Side-chain edits in a minibinder against a bacterial SH3 domain protein

The target, an SH3 domain protein from Acetobacteraceae, or possibly one domain of it: MKFSHRAAILAVITCSISHPAFALHRTPMRALDGYRCMALDAPERVMMDFRHPIRLQSEPRDDAPSIAPALAVLPVVTDAPPTNGYVRSMTLTLRPGWVSARWLKPYDAVHPGMTCTPYVMNDGKLGFVFGRATQ

The starting design, an 84-residue minibinder: EEEEDEKAAAILTDEVLKKYGLTKEEAKEMFKAGVKAAEKATGDLEFARKHVKRHFVAIYQDPDSKDMKEVVKMLKEALEEAKQ

Predicted complex (target, then binder):
Amino acid sequence: MKFSHRAAILAVITCSISHPAFALHRTPMRALDGYRCMALDAPERVMMDFRHPIRLQSEPRDDAPSIAPALAVLPVVTDAPPTNGYVRSMTLTLRPGWVSARWLKPYDAVHPGMTCTPYVMNDGKLGFVFGRATQ
Amino acid sequence: EEEEDEKAAAILTDEVLKKYGLTKEEAKEMFKAGVKAAEKATGDLEFARKHVKRHFVAIYQDPDSKDMKEVVKMLKEALEEAKQ
Repeated sequence: MKFSHRAAILAVITCSISHPAFALHRTPMRALDGYRCMALDAPERVMMDFRHPIRLQSEPRDDAPSIAPALAVLPVVTDAPPTNGYVRSMTLTLRPGWVSARWLKPYDAVHPGMTCTPYVMNDGKLGFVFGRATQ
Repeated sequence: EEEEDEKAAAILTDEVLKKYGLTKEEAKEMFKAGVKAAEKATGDLEFARKHVKRHFVAIYQDPDSKDMKEVVKMLKEALEEAKQ
């Protein structure tokens, strides 16, 4: 059986290796219904622009207060159109926020043949399960 | 490359490194370990490098937040696993 890689929980570089120092593994607890994975797919110039950070904001407008920087993979609410070019997402600690859709693409568009599913992990934080798409 | 890894690790300035109790060498090794783990999870080395580099940028942008402290913790765990 060819299994796709185990969950790369956000910033949890999915260490499936059991080790005494890592006995507290993050495992998926509950799928985040109503969300899908989006990837930041921007040119390096944009990704590295510290003066114009890509971030989650408290409101769907350019001058809204920042909540947190956007990471490489984001859960995004499905079945809702953007508001003012922003979509609803959340931070690693499950705080809701708005992120510009400008540089987001569906995860499977960036990685054809791969899957990504957002989860609440057993530590109460956001994570993702990655895999290979099957027929 | 080794030079690309050093440039990415340098995203974390001395001020940020001090905040997290990291040396520049630890940040470099942390970047490498993060990339290996992300590649294992996603199956895509190019994406893994972009992913971890994005995480380093995010840490620099908001180093005092609970979210970024958790990101650093996860990267440190990857580094410890890589030492085996």

The site includes a largely hydrophobic surface around target Met47, Met48, Phe50 and Pro69 to Val73, which binder helix 4 covers. Binder helix 5 meets a more polar region around target Thr91, Thr93, Arg95 and Lys125. All structures and binding outcomes here are computed, and none is measured.

1. The first candidate carries R54K, in helix 4. Binder Arg54 lies against target Leu40, Met47, Leu71 and Ala72 and hydrogen-bonds to the backbone of Met47, Ile54 and Ala70. The edit seems to hurt predicted binding. Lysine keeps only the Leu40 and Met47 contacts, without hydrogen bonds, and the binder shifts. Since the charge is unchanged, the likely loss is arginine's broad, hydrogen-bonding guanidinium group.

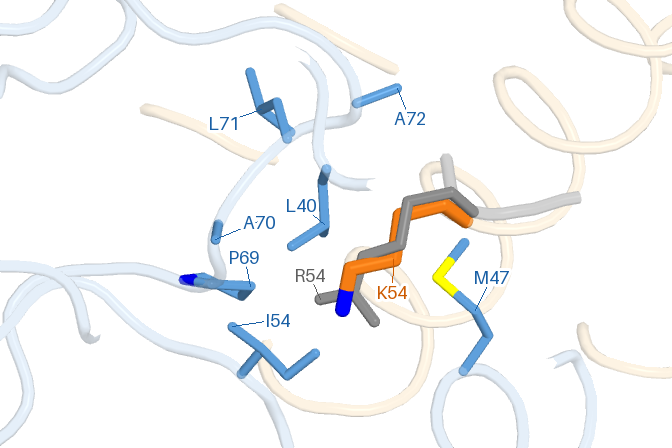
R54K, with the old side chain in gray, the new one in orange, and target residues including Met47, Ile54 and Ala70 in blue. Here and below, any dashes link polar atoms that lie close in one sampled model; the text goes by what most predictions agree on, which may be fewer bonds.

2. E70W replaces a helix 5 glutamate that touches target Leu92 and forms a salt bridge with Lys125. It is expected to weaken binding. Tryptophan adds contacts with target Ile13 and Arg26, but the salt bridge goes, the pose moves, and binder Asp67 loses hydrogen bonds to target Thr91 and Thr93. The added surface probably cannot repay these polar losses.

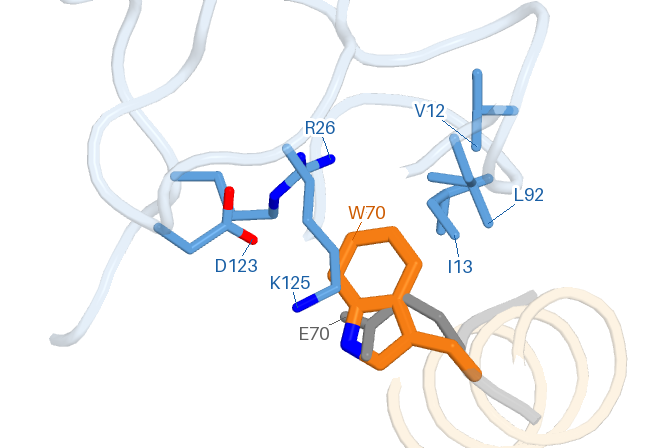
E70W beside target Ile13, Arg26, Leu92 and Lys125.

3. S65N alters a loop serine that has no lasting contact with the target. According to the prediction, it makes the binder better at holding the target. Asparagine hydrogen-bonds to the backbone of target Ile67 and touches Ala68 as the pose adjusts, suggesting that the amide reaches where serine cannot. This becomes the best design so far.

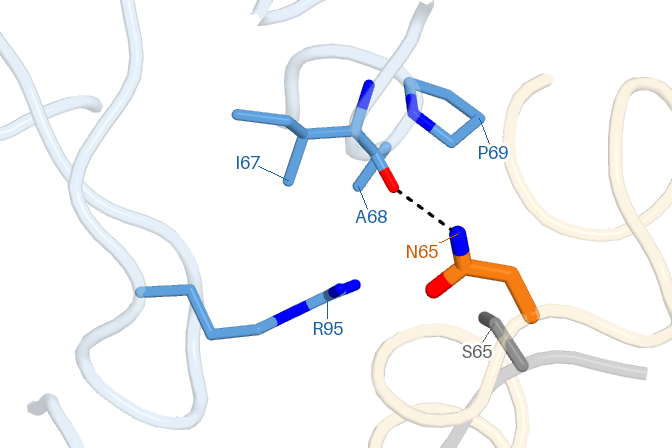
S65N with target Ile67, Ala68 and Pro69.

4. Y60R exchanges a helix 4 tyrosine resting against target Phe50. Here the edit raises predicted binding, and it is carried forward with S65N. Arginine also rests against Phe50. A cation can pair favorably with an aromatic ring, but the contacts alone do not explain the gain.

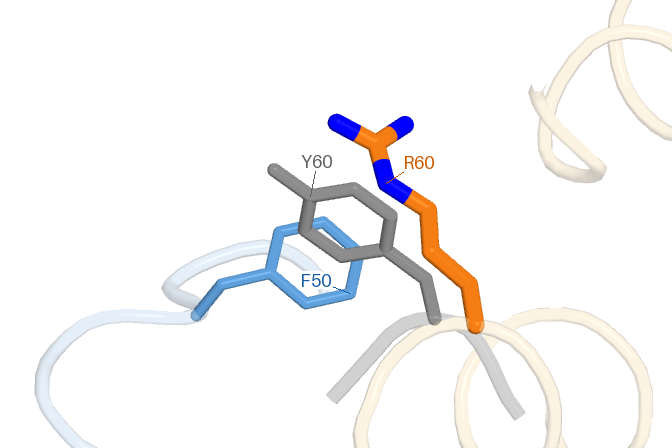
Y60R next to target Phe50.

5. D67L replaces a helix 5 aspartate that hydrogen-bonds to target Thr91, Thr93 and the backbone of Leu92 and Thr93, and pairs with the charge of Arg95. Relative to the best design so far, it greatly weakens the modelled association. The binder adopts a different pose, with leucine against target His5 and Phe50. Presumably a hydrocarbon side chain cannot satisfy the polar groups that held the carboxylate.

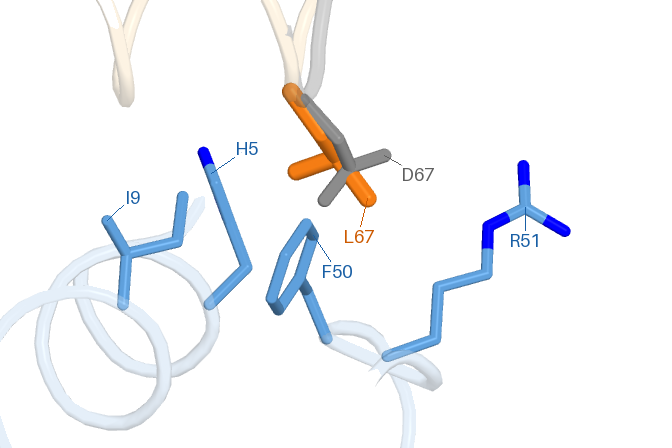
D67L near target His5 and Phe50, with the old binder laid onto the new pose.

6. D62L changes a loop aspartate that touches target Pro69. This variant is predicted to bind the target far worse. Leucine reaches target Pro53 and Ala68 as well, but the binder shifts, and its Asp67 and Val71 lose contacts with target Thr93 and Leu71 respectively. The local gain may come at the cost of seating helix 5.

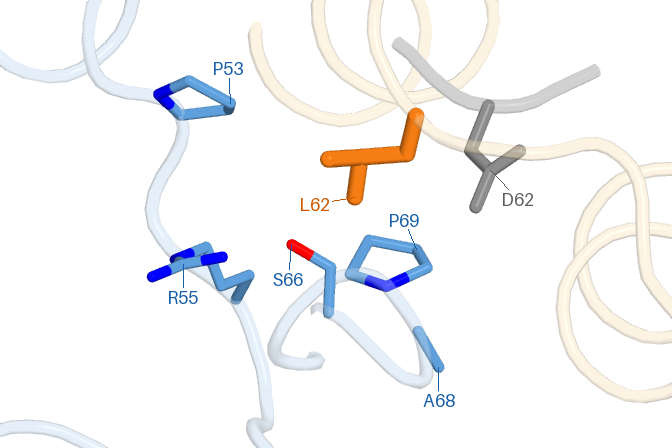
D62L among target Pro53, Ala68 and Pro69.

7. V71F enlarges a helix 5 valine in contact with target Leu71. In the prediction, the edit seems to hurt binding. Phenylalanine meets target Pro20 and Phe22 instead, and in the shifted pose other binder residues let go of target Val73, Tyr107 and Phe130. The ring is probably too bulky for the valine's place.

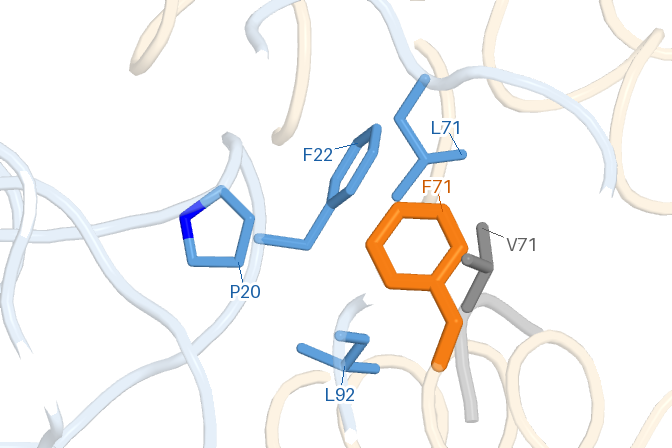
V71F with target Pro20, Phe22 and Leu71.

8. R54F returns to binder Arg54, which in the best design so far keeps its hydrophobic neighbors and bonds to the backbone of target Ile54 and Ala70. The edit is expected to weaken binding sharply. Phenylalanine touches target Leu40, Met47, Ala70 and Leu71 but forms no hydrogen bonds, and the pose shifts. Taken with R54K, this suggests that neither bulk nor charge alone replaces arginine's backbone bonds.

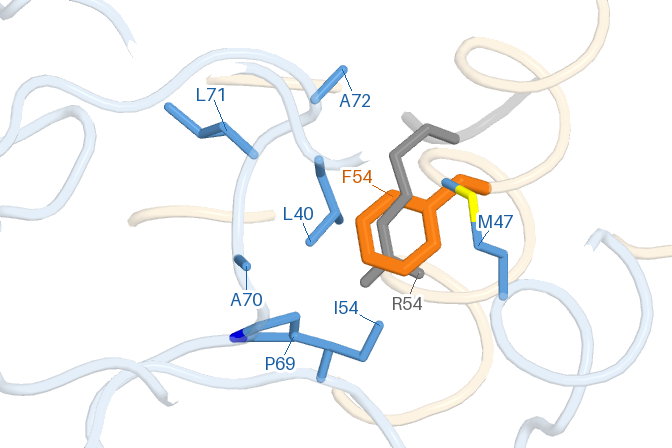
R54F among target Leu40, Met47, Ala70 and Leu71.

9. T42V edits a helix 3 threonine that leans on target Phe130. According to the prediction, the binder is about as good as before at holding the target. Valine has a similar shape and keeps the contact, so the hydroxyl appears dispensable. The edit is not kept.

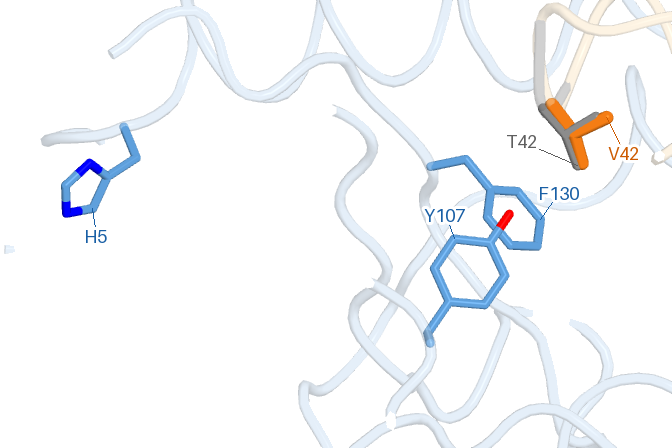
T42V near target Tyr107 and Phe130.

10. T42L puts a larger side chain in place of the same threonine beside target Phe130. Here computed binding stays about steady. Leucine retains that contact, while binder contacts with target Leu71 and Val73 go and one with Ala23 appears. Extra hydrophobic bulk seems to offer no net benefit, and Thr42 stays.

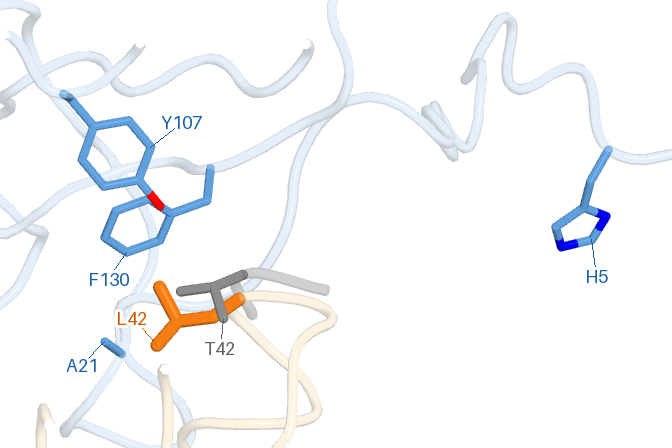
T42L near target Ala21, Tyr107 and Phe130.

11. Q61E puts a charge in place of a helix 4 glutamine that touches target Phe50, Pro53 and Pro69. Relative to the best design so far, it hardly alters the predicted association. Glutamate keeps only Phe50, but the shifted binder gains hydrogen bonds from its backbone to target Tyr107 and His111. Gains and losses may cancel, and Gln61 stays.

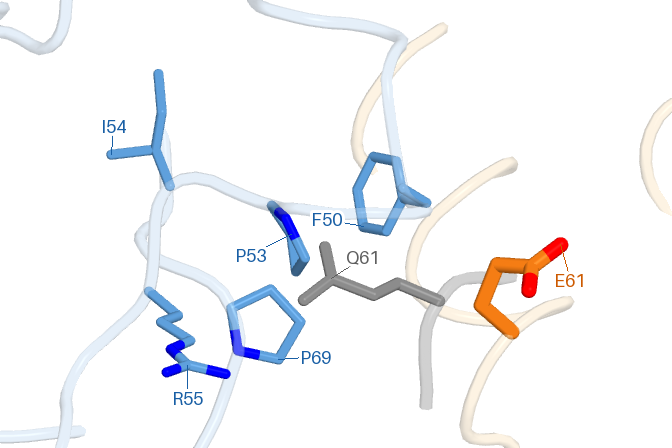
Q61E with target Phe50, Pro53 and Pro69.

12. N65Q lengthens the loop asparagine that bonds to the backbone of target Ile67 and touches Ala68. As modelled, this variant probably binds about equally well. Glutamine preserves both interactions and adds target Pro69, although binder Asp67 loses some contact with target Thr91 and Thr93. Either amide seems to serve, and Asn65 is retained.

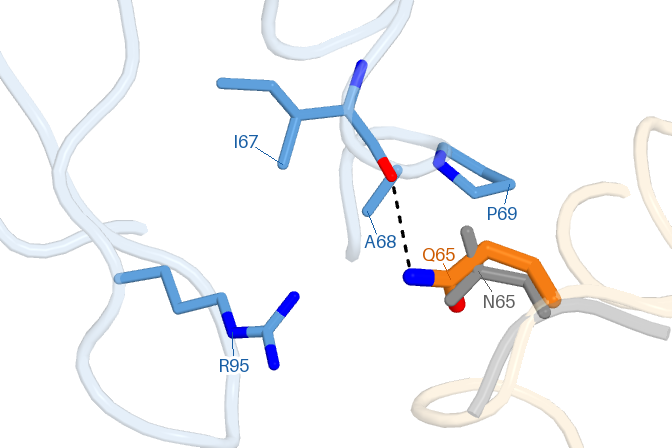
N65Q beside target Ile67, Ala68 and Pro69.

13. D67A trims the helix 5 aspartate held by target Thr91 to Thr93 and Arg95. The edit seems to hurt predicted binding severely. The binder docks differently, with alanine by target Phe50. Since a small side chain fares like leucine, the missing carboxylate is a likelier cause than crowding.

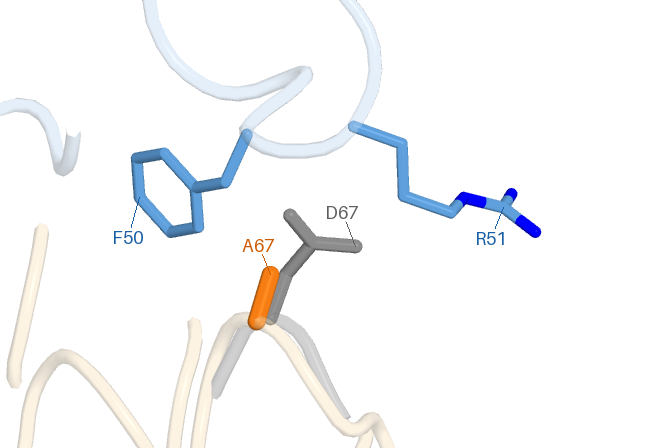
D67A near target Phe50 and Arg51, with the old binder laid onto the new pose.

14. F47I replaces a helix 4 phenylalanine that contacts target Val73, Tyr107 and His111. It is expected to improve binding. Isoleucine sits against target His111 and Met114, while binder His51 gains contacts with target Val73 and Phe130. The smaller side chain may let His51 settle closer, outweighing the loss of binder Arg54's bond to target Ile54. This candidate becomes the best design so far.

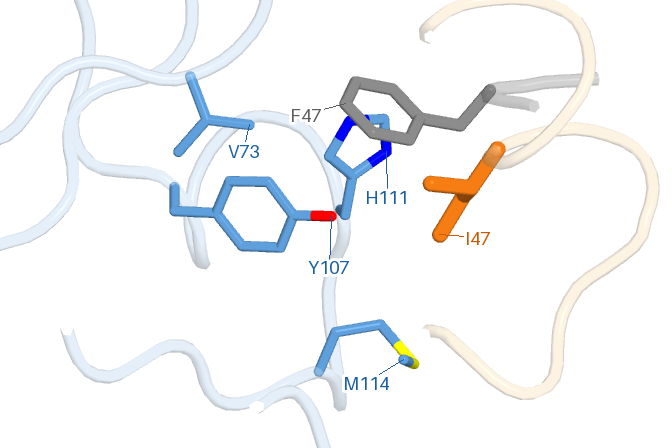
F47I among target Val73, Tyr107, His111 and Met114.

15. K66R swaps a helix 5 lysine that lies against the like-charged target Arg95. According to the prediction, the binder holds the target about as well as before. Arginine keeps both the contact and the positive charge, so any repulsion probably persists. Lys66 stays.

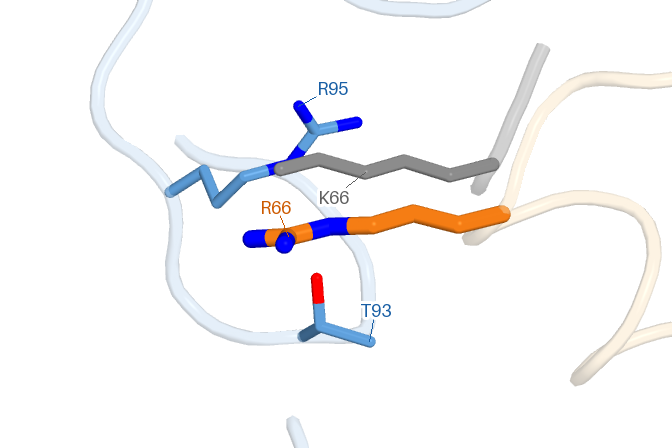
K66R beside target Thr93 and Arg95.

16. D67I places a branched hydrophobic residue where binder Asp67 bonds to target Thr91 to Thr93 and Arg95. Here predicted binding falls steeply. The pose is different, and isoleucine finds no consistent target partner. As with leucine and alanine, losing the polar network is the likely reason.

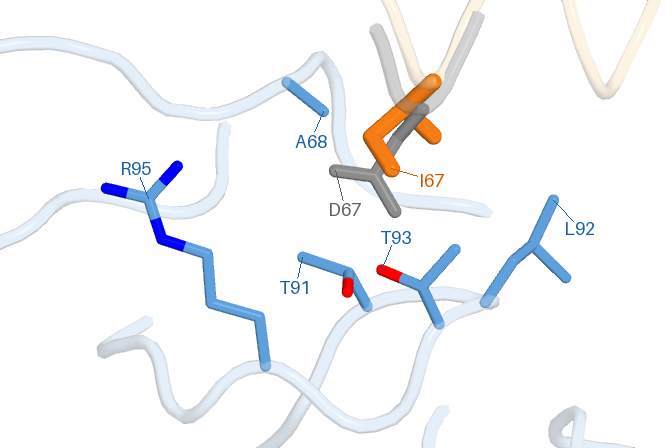
D67I with target Thr91, Leu92, Thr93 and Arg95.

The best design overall is candidate 14, which combines S65N, Y60R and F47I. It is predicted to bind far better than the start, with a confidently modelled interface.

Its sequence: EEEEDEKAAAILTDEVLKKYGLTKEEAKEMFKAGVKAAEKATGDLEIARKHVKRHFVAIRQDPDNKDMKEVVKMLKEALEEAKQ

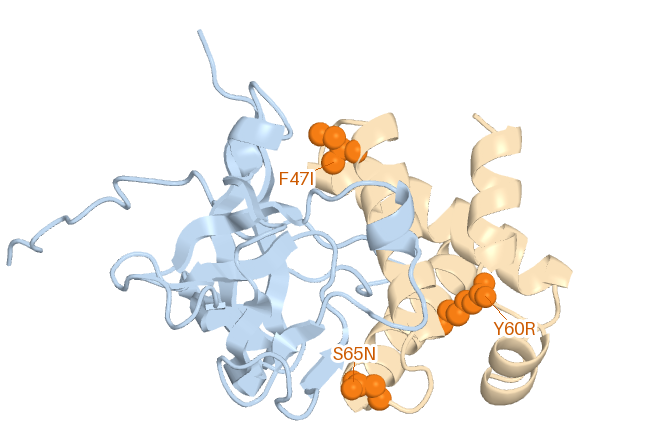
The whole final complex, with the target pale blue, the binder pale orange, and side chains that differ from the start as orange spheres.

Against this target, the predictions favor polar anchors within a largely hydrophobic interface. Binder position 67 wants aspartate, to engage target Thr91 to Thr93 and Arg95. Position 54 wants arginine, which lies among hydrophobic side chains while bonding to the target backbone. Around them, the favored choices are an amide at 65 to reach the backbone of target Ile67, arginine over tyrosine at 60 beside target Phe50, and isoleucine over phenylalanine at 47 beside target His111 and Met114. Binder positions 42, 61 and 66 tolerate the edits tried.

The predictions argue against nonpolar residues at 67, lysine or phenylalanine at 54, and bulky hydrophobic replacements for binder Asp62, Glu70 or Val71. Those bulky replacements find new local contacts, but the binder shifts and gives up interactions elsewhere.